# Mutating a minibinder against a Flavobacterium DUF4833 protein

The target was a DUF4833 domain-containing protein from Flavobacterium.

Target sequence: MKKIWFLLFVSLSMQAQKGYPTPTITDNHLFYIQHSKNHNTFVYEANFDDSKFDDAEPIKIHRVAYTKGGVKEELTKIQRKLAYGVDVRKLKENHYEFTLVSYPDKKLYLELGPKDKPQVKTVVNGKKMILARMYLSMEESKSIKPKVEYIDFYGIDPETKKEIKERFFMK

Starting minibinder: MTKKEEVKIMKKIVAVMLDEGADEEIKELYEILKKILKGKIPVDDKLLKKLMKKVKKYFLGQGYTVEDLLDMPVFVEED

Modelled complex:
């Protein structure tokens, strides 16, 4: 990867998502969620050590509160129970199916990728991806909670290794 | 979103506040929301607006922020 290519890649991504920071990427990083109402970012990390996930809590989640200057915070109870928390089902050793508690129809798969690095795999519009980011476009709404119009899923195509983006409209 | 679906969402929020040790006013609100979902109390636009205002008031009173509500998307529309 040449420096010029990296800068162009970063510039294009930042331009499409102006004002949205990229959170710090750790070895256990999985993906993050952002939305159209503010810049707060919900970061999902594998709870993975010594080549094993913690079966009781294989995914840890935190908020980066950019409205507070980028403070890393635990999810509030409401956020965990009603929005960004996960429901997890173990399939086999180091393989889990999970959903966001708020979006049970969207199955995500926690697994080990190349070099035994944790990753999340999903299918969007019939296309496989290693998930990196979800962007939620939320409507102006009179409801107590904002309604999502569409989700932009960003990731890597596991076969071509190229970055892909798939927009999925909510029903 | 239907009025009943709005009430379901409010009930879920209030249930979490009750779990955090909310007072008698929040308990009463929860019971009203339950009765509406059971069809014991009819809900119109006026009542719905009043209920939403109360839920937001108690939510903020528990130390949550308006931002915390904005972070809580609804992914699935009914039917």
């Amino acid at each position: 990867m040449k420096k010029i290519w990296f800068l162009l890649f970063v510039s294009l991504s930042m331009q499409a998502q102006k004002g949205y920071p990229t959170p710090t990427i750790t070895d256990n990083h999985l993906f993050y969620i952002q939305h159209s109402k503010n810049h707060n970012t919900f970061v999902y990390e594998a709870n993975f050590d010594d080549s094993k996930f913690d079966d009781a809590e294989p995914i840890k989640i935190h908020r980066v509160a950019y409205t507070k200057g980028g403070v890393k915070e635990e999810l509030t109870k409401i956020q965990r129970k009603l929005a960004y928390g996960v429901d997890v089902r173990k399939l086999k050793e180091n393989h889990y199916e999970f959903t966001l508690v708020s979006y049970p129809d969207k199955k995500l798969y926690l697994e080990l990728g190349p070099k035994d690095k944790p990753q999340v795999k999903t299918v969007v519009n019939g296309k496989k991806m290693i998930l990196a980011r979800m962007y939620l476009s939320m409507e102006e709404s009179k409801s107590i909670k904002p309604k999502v119009e569409y989700i932009d899923f960003y990731g890597i195509d596991p076969e071509t290794k190229k970055e892909i983006k798939e927009r999925f409209f909510m029903k | 979103m239907t009025k009943k679906e709005e009430v379901k969402i409010m009930k879920k929020i209030v249930a979490v506040m009750l779990d955090e040790g909310a007072d008698e006013e929040i308990k009463e609100l929860y019971e009203i929301l339950k009765k509406i979902l059971k069809g014991k109390i009819p809900v119109d636009d006026k009542l719905l607006k009043k209920l939403m205002k109360k839920v937001k008031k108690y939510f903020l009173g528990q130390g949550y922020t308006v931002e915390d509500l904005l972070d809580m998307p609804v992914f699935v529309e009914e039917d």

All structures and mutation effects here were computed, and none was measured experimentally.

## Step 1: position 71

Mutating the binder from D to V at position 71 lowered computed binding, so the starting design remained the reference. The aspartate, in helix 4, had hydrogen-bonded to target H35, N38 and N40 and formed a salt bridge with R63. Valine only rested against target Y84, and its inability to join that polar network probably explained the loss.

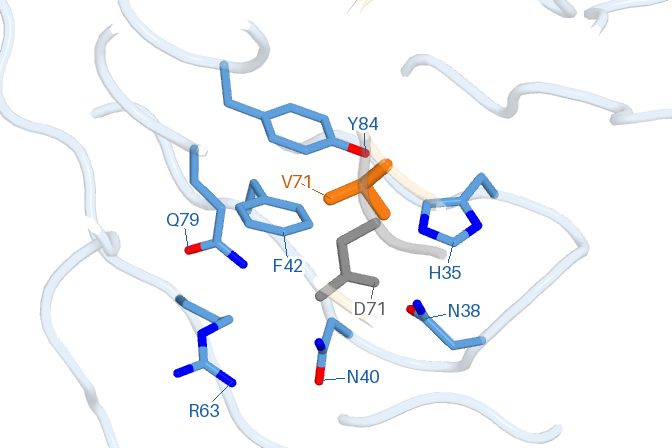
D to V at position 71 (old side chain gray, new orange), with target residues including H35, N38, N40 and R63 in blue. Dashes in these pictures mark polar contacts in a single prediction; only those that persist from model to model count as bonds in the text.

## Step 2: position 73

P to E at position 73 was predicted to be strongly deleterious. This loop proline had nestled against target Y84, L136 and M138, and the mutant could not be placed reliably. A charge likely suited that nonpolar patch poorly, and the loop may also have needed proline's rigidity.

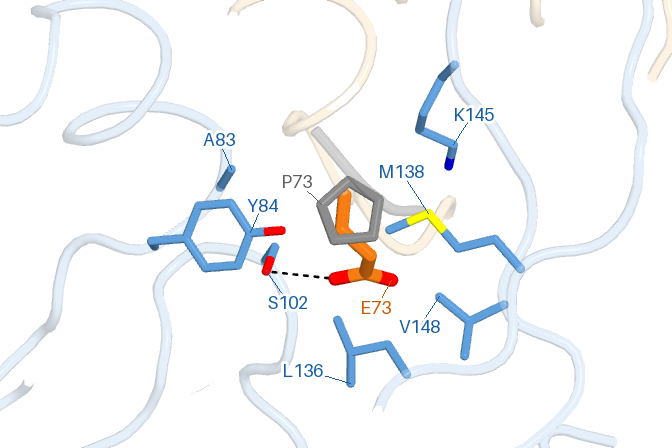
P to E at position 73, with target Y84, L136 and M138.

## Step 3: positions 67, 69 and 75

With E to K at position 67, L to A at 69 and F to S at 75, computed binding fell sharply. No dependable complex emerged. Binder E67 had hydrogen-bonded to target N40 and T67, while L69 only grazed the target. Binder F75 had occupied a largely hydrophobic pocket including Y103, L136, V148 and I151. Emptying it was a plausible cause, though not tested alone.

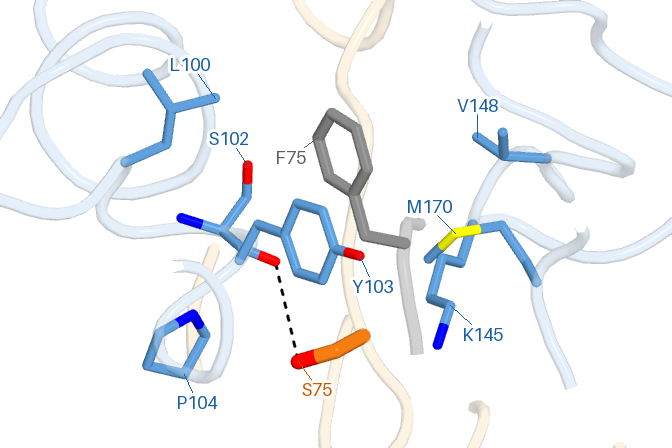
F to S at position 75, with target L100, Y103, V148 and M170.

## Step 4: positions 20, 67 and 75

The variant with E to H at position 20, E to D at 67 and F to I at 75 was predicted to bind worse. The histidine gained a hydrogen bond to target K77, but the shorter acid lost the one to N40. Isoleucine stayed in the pocket without reaching target L136 or I151. Either shortfall could have contributed.

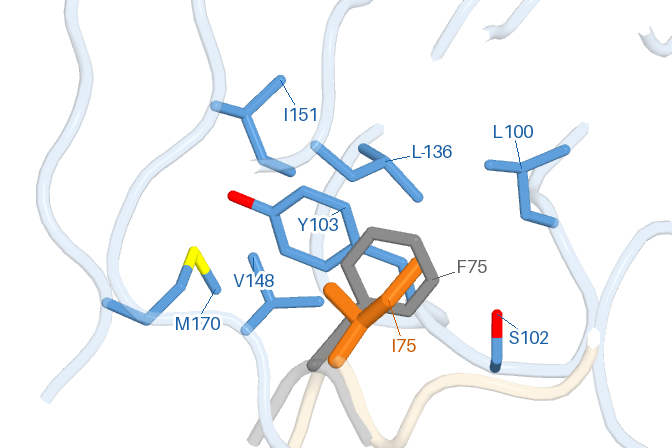
F to I at position 75, with target Y103, L136, V148 and I151.

## Step 5: position 6

E to W at position 6 had a large negative predicted effect. The glutamate, in helix 1, had hydrogen-bonded to target S143. A bulky ring may have fitted this polar spot badly, but the mutant's placement was too uncertain to tell.

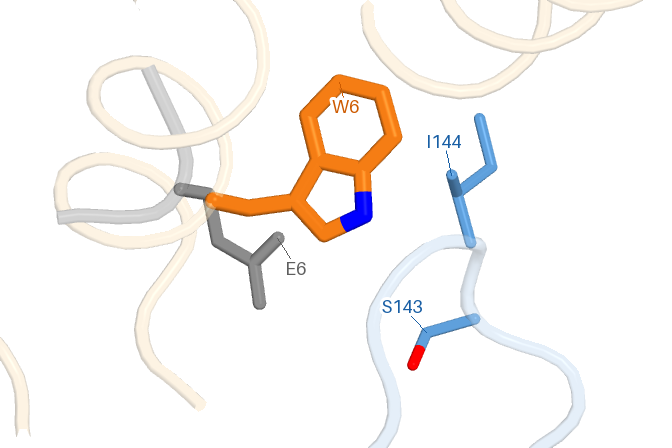
E to W at position 6, with target S143 and I144.

## Step 6: positions 13, 19 and 77

Computed binding dropped steeply after I to G at position 13, D to N at 19 and E to S at 77. No trustworthy binding mode remained. Binder I13 had lain against target I78, I144 and K145, D19 had paired with target K77 and K81, and binder E77 had been peripheral. Glycine removes hydrophobic surface and tends to destabilize helices, making it one suspect alongside the lost charge at 19.

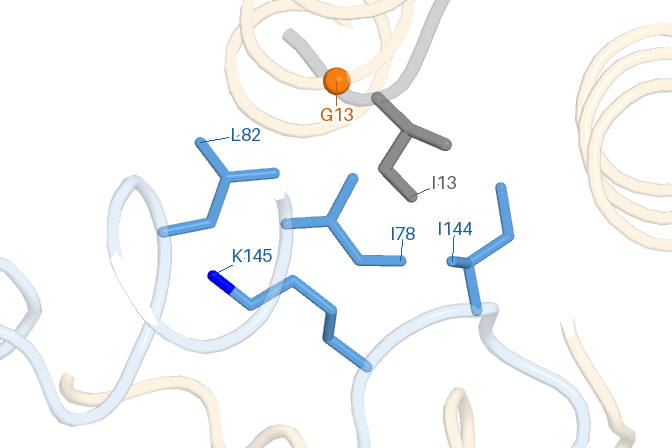
I to G at position 13, with target I78, L82, I144 and K145.

## Step 7: positions 9, 67 and 74

Together, I to D at position 9, E to M at 67 and V to F at 74 were predicted to be deleterious. The aspartate lost contact with target I144, and methionine gave up the hydrogen bonds to N40 and T67. Phenylalanine reached target L82, but valine's backbone hydrogen bonds with P146 and V148 disappeared. The added packing apparently could not offset these losses.

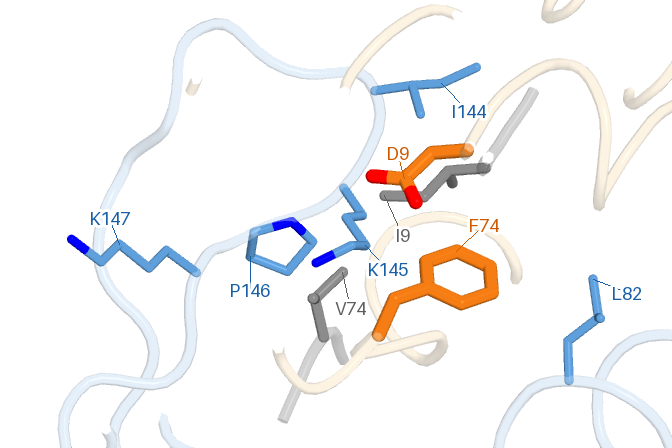
V to F at position 74 and I to D at 9, with target L82, I144, K145 and P146.

## Step 8: positions 71, 72 and 77

Combining D to L at position 71, M to W at 72 and E to Y at 77 gave much worse predicted binding. The model found no convincing arrangement. Leucine, like valine earlier, could not supply the polar bonds of binder D71. Tryptophan may also have crowded the space M72 had occupied beside target I78, A83 and K145.

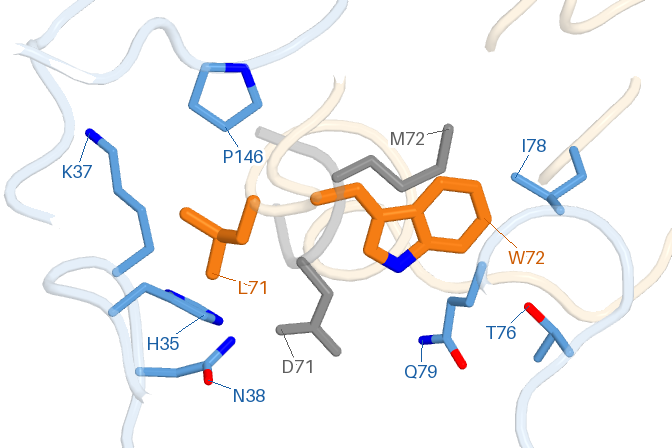
D to L at position 71 and M to W at 72, laid onto the reference pose, with target H35, N38, I78 and Q79.

## Step 9: positions 6, 52 and 70

With E to R at position 6, M to K at 52 and L to D at 70, computed binding rose sharply, and this variant became the reference. In helix 3, methionine had only brushed the target, whereas lysine hydrogen-bonded to the backbone of S141 and leaned on S143 and I144. The aspartate kept leucine's contact with target K37, whose positive charge plausibly suited an acid. Arginine lost the hydrogen bond to target S143 and approached the like-charged K142, so its contacts offered no clear benefit. No single mutation could be credited.

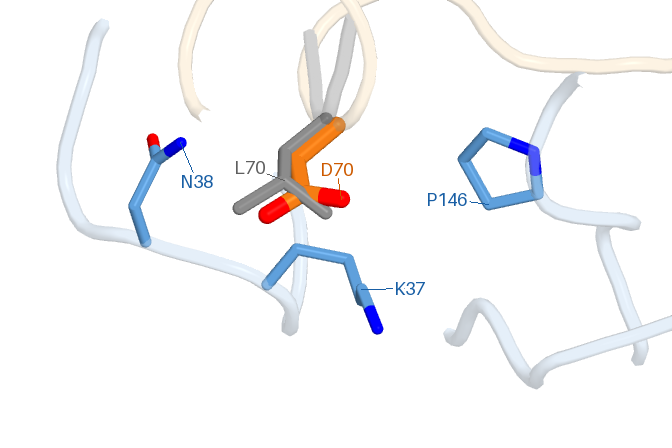
L to D at position 70, with target K37, N38 and P146.

## Step 10: positions 40, 66 and 70

The predicted effect of K to E at position 40, V to E at 66 and D to E at 70 was strongly negative. Binder positions 40 and 66 made no lasting target contact before or after. The longer acid at 70 only skimmed target K37, and binder K12 lost contact with L82. These modest changes did not explain so large a drop.

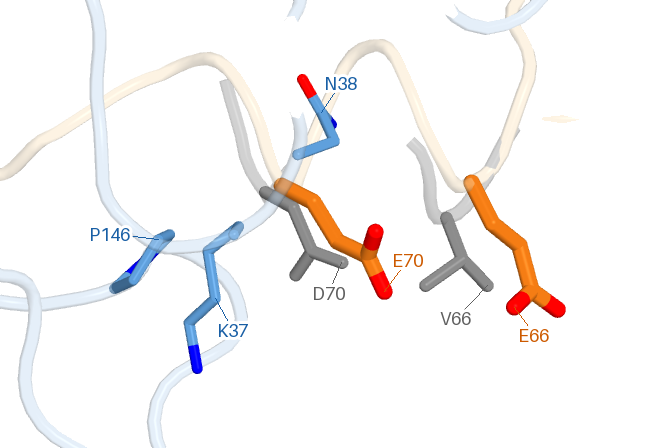
D to E at position 70 and V to E at 66, with target K37, N38 and P146.

## Step 11: positions 72, 75 and 77

A variant carrying M to L at position 72, F to W at 75 and E to D at 77 was predicted to bind far worse. Leucine exchanged target A83 for Q79, tryptophan reached L100 and M134 but left M170, and aspartate formed a salt bridge with K147. The contacts gave no evident cause, a reminder that new interactions need not improve overall fit.

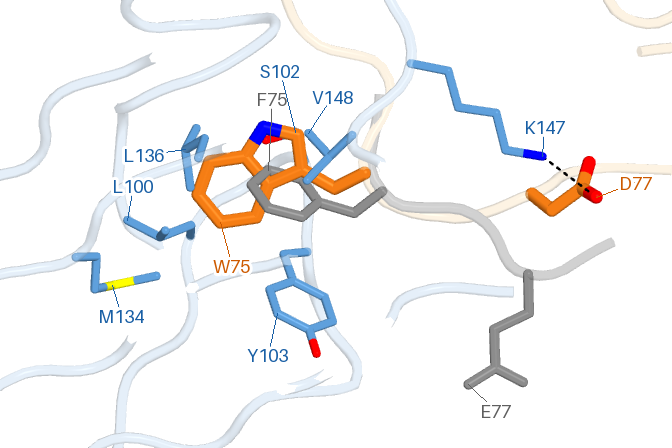
F to W at position 75 and E to D at 77, with target L100, M134, L136 and K147.

## Step 12: positions 6, 72 and 75

R to E at position 6, M to Y at 72 and F to W at 75 sent computed binding far down. The restored glutamate hydrogen-bonded to the backbone of target I144, and tyrosine added contact with L82. Tryptophan reached target L100 but lost V148 and M170. Excess bulk in the binder's loop was a possible cause, though the reversion at 6 could also have mattered.

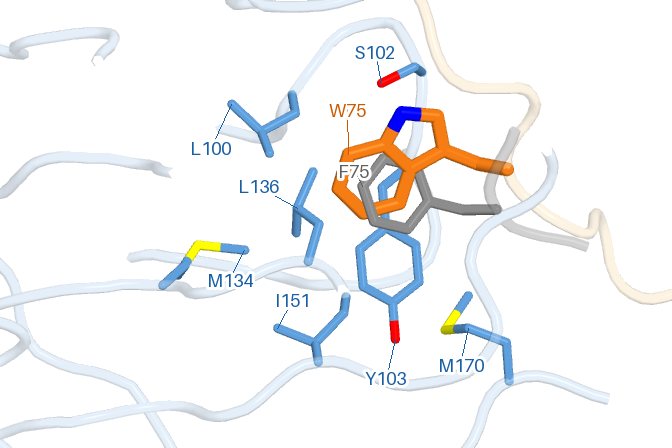
F to W at position 75, with target L100, Y103, L136 and M170.

## Step 13: position 71

D to Y at position 71 was predicted to be highly deleterious, leaving no credible complex. Tyrosine can hydrogen-bond, but it is large and uncharged. As with valine and leucine, the result suggested that the site around target H35, N38, N40 and R63 needed a compact acid.

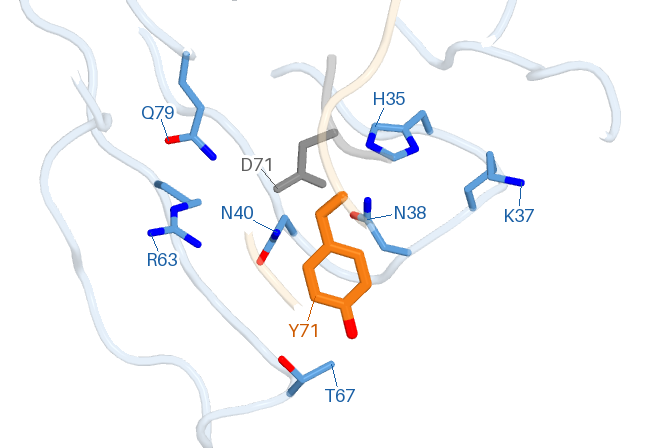
D to Y at position 71, with target H35, N38, N40 and R63.

## Step 14: positions 64, 72 and 78

Computed binding went down markedly with Y to L at position 64, M to I at 72 and E to P at 78. Leucine kept target T76 but lost I78, while isoleucine lost both I78 and A83. Proline abolished the salt bridge between binder E78 and target K147. The penalty may have been shared among these losses.

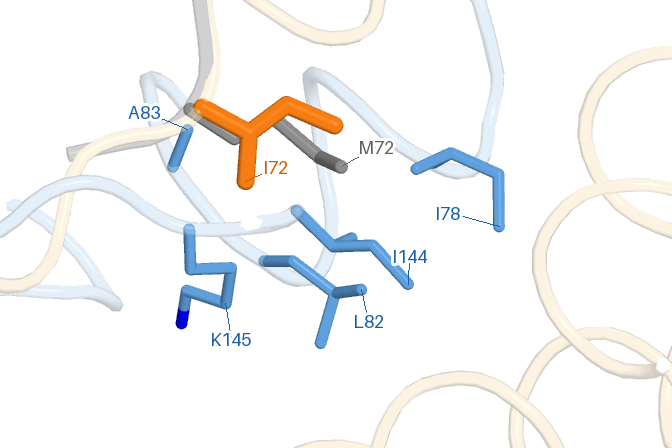
M to I at position 72, with target I78, A83 and K145.

## Step 15: positions 19, 64 and 73

Introducing D to N at position 19, Y to F at 64 and P to E at 73 had a large negative predicted effect. The binder's position became uncertain. Asparagine removed the charge that had paired with target K77, and phenylalanine removed a hydroxyl from the ring beside T76 and I78. Glutamate at 73, already damaging alone in step 2, was the likeliest cause.

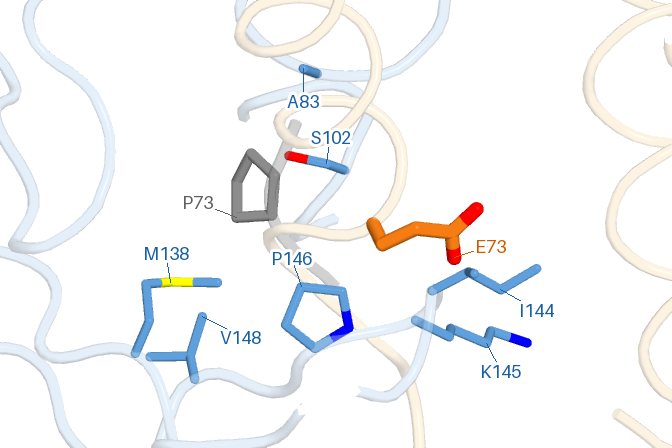
P to E at position 73, with target M138, P146 and V148.

## Step 16: position 72

M to A at position 72 was predicted to be beneficial and was carried forward. Alanine gave up methionine's packing against target I78 and A83, but touched Q79 and made a backbone hydrogen bond to K145. Neighboring binder P73 lost target L136 while gaining M138, P146 and V148. The small side chain probably let the loop settle more snugly, which the bulkier replacements may not have allowed.

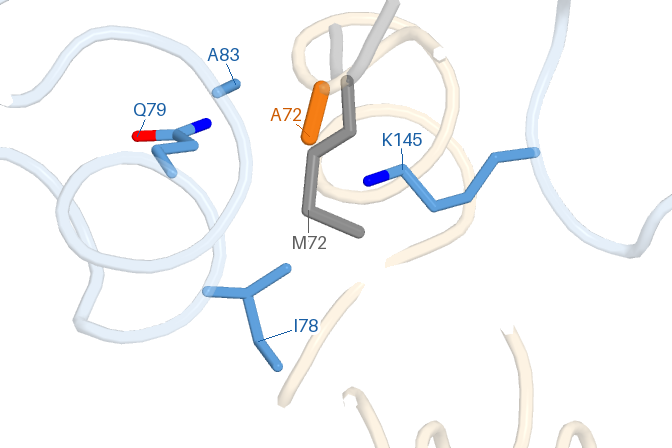
M to A at position 72, with target I78, Q79, A83 and K145.

## The final design

The best design came from step 16 and was predicted to bind far better than the start, with a confidently modelled interface. It carried E to R at position 6, M to K at 52, L to D at 70 and M to A at 72.

Final sequence: MTKKERVKIMKKIVAVMLDEGADEEIKELYEILKKILKGKIPVDDKLLKKLKKKVKKYFLGQGYTVEDLDDAPVFVEED

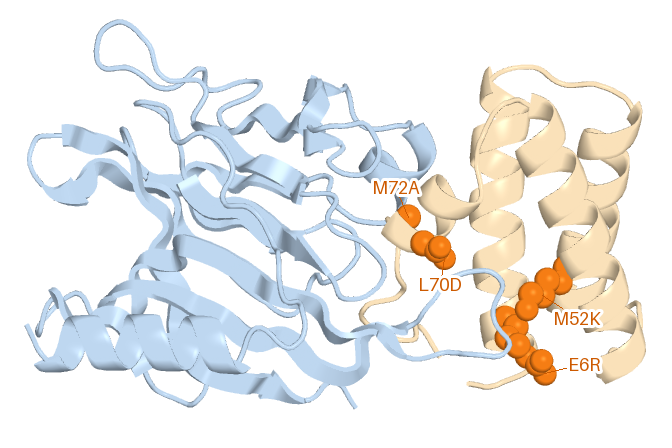
The final complex, with the target pale blue, the binder pale orange and the mutated side chains as orange spheres.

## What this target wants

The predictions favored a binder anchored by helix 4 and the following loop. Single mutations supported a compact acid at 71 for target H35, N38, N40 and R63, a small residue at 72, and proline at 73 against the nonpolar patch.

Combined mutations suggested, less firmly, keeping binder E67 for target N40 and T67, V74 for backbone pairing with P146 and V148, and F75 for the hydrophobic pocket. Binder I13, V16, F59 and Y64 supplied nonpolar surface around target I78. R6, K52 and D70 were favored as a set.

The predictions argued against hydrophobic or aromatic residues at binder position 71, glutamate at 73 and tryptophan at 6. Bulky replacements at 72 and every substitute tried at 75 also fared poorly, though only in combination with other mutations.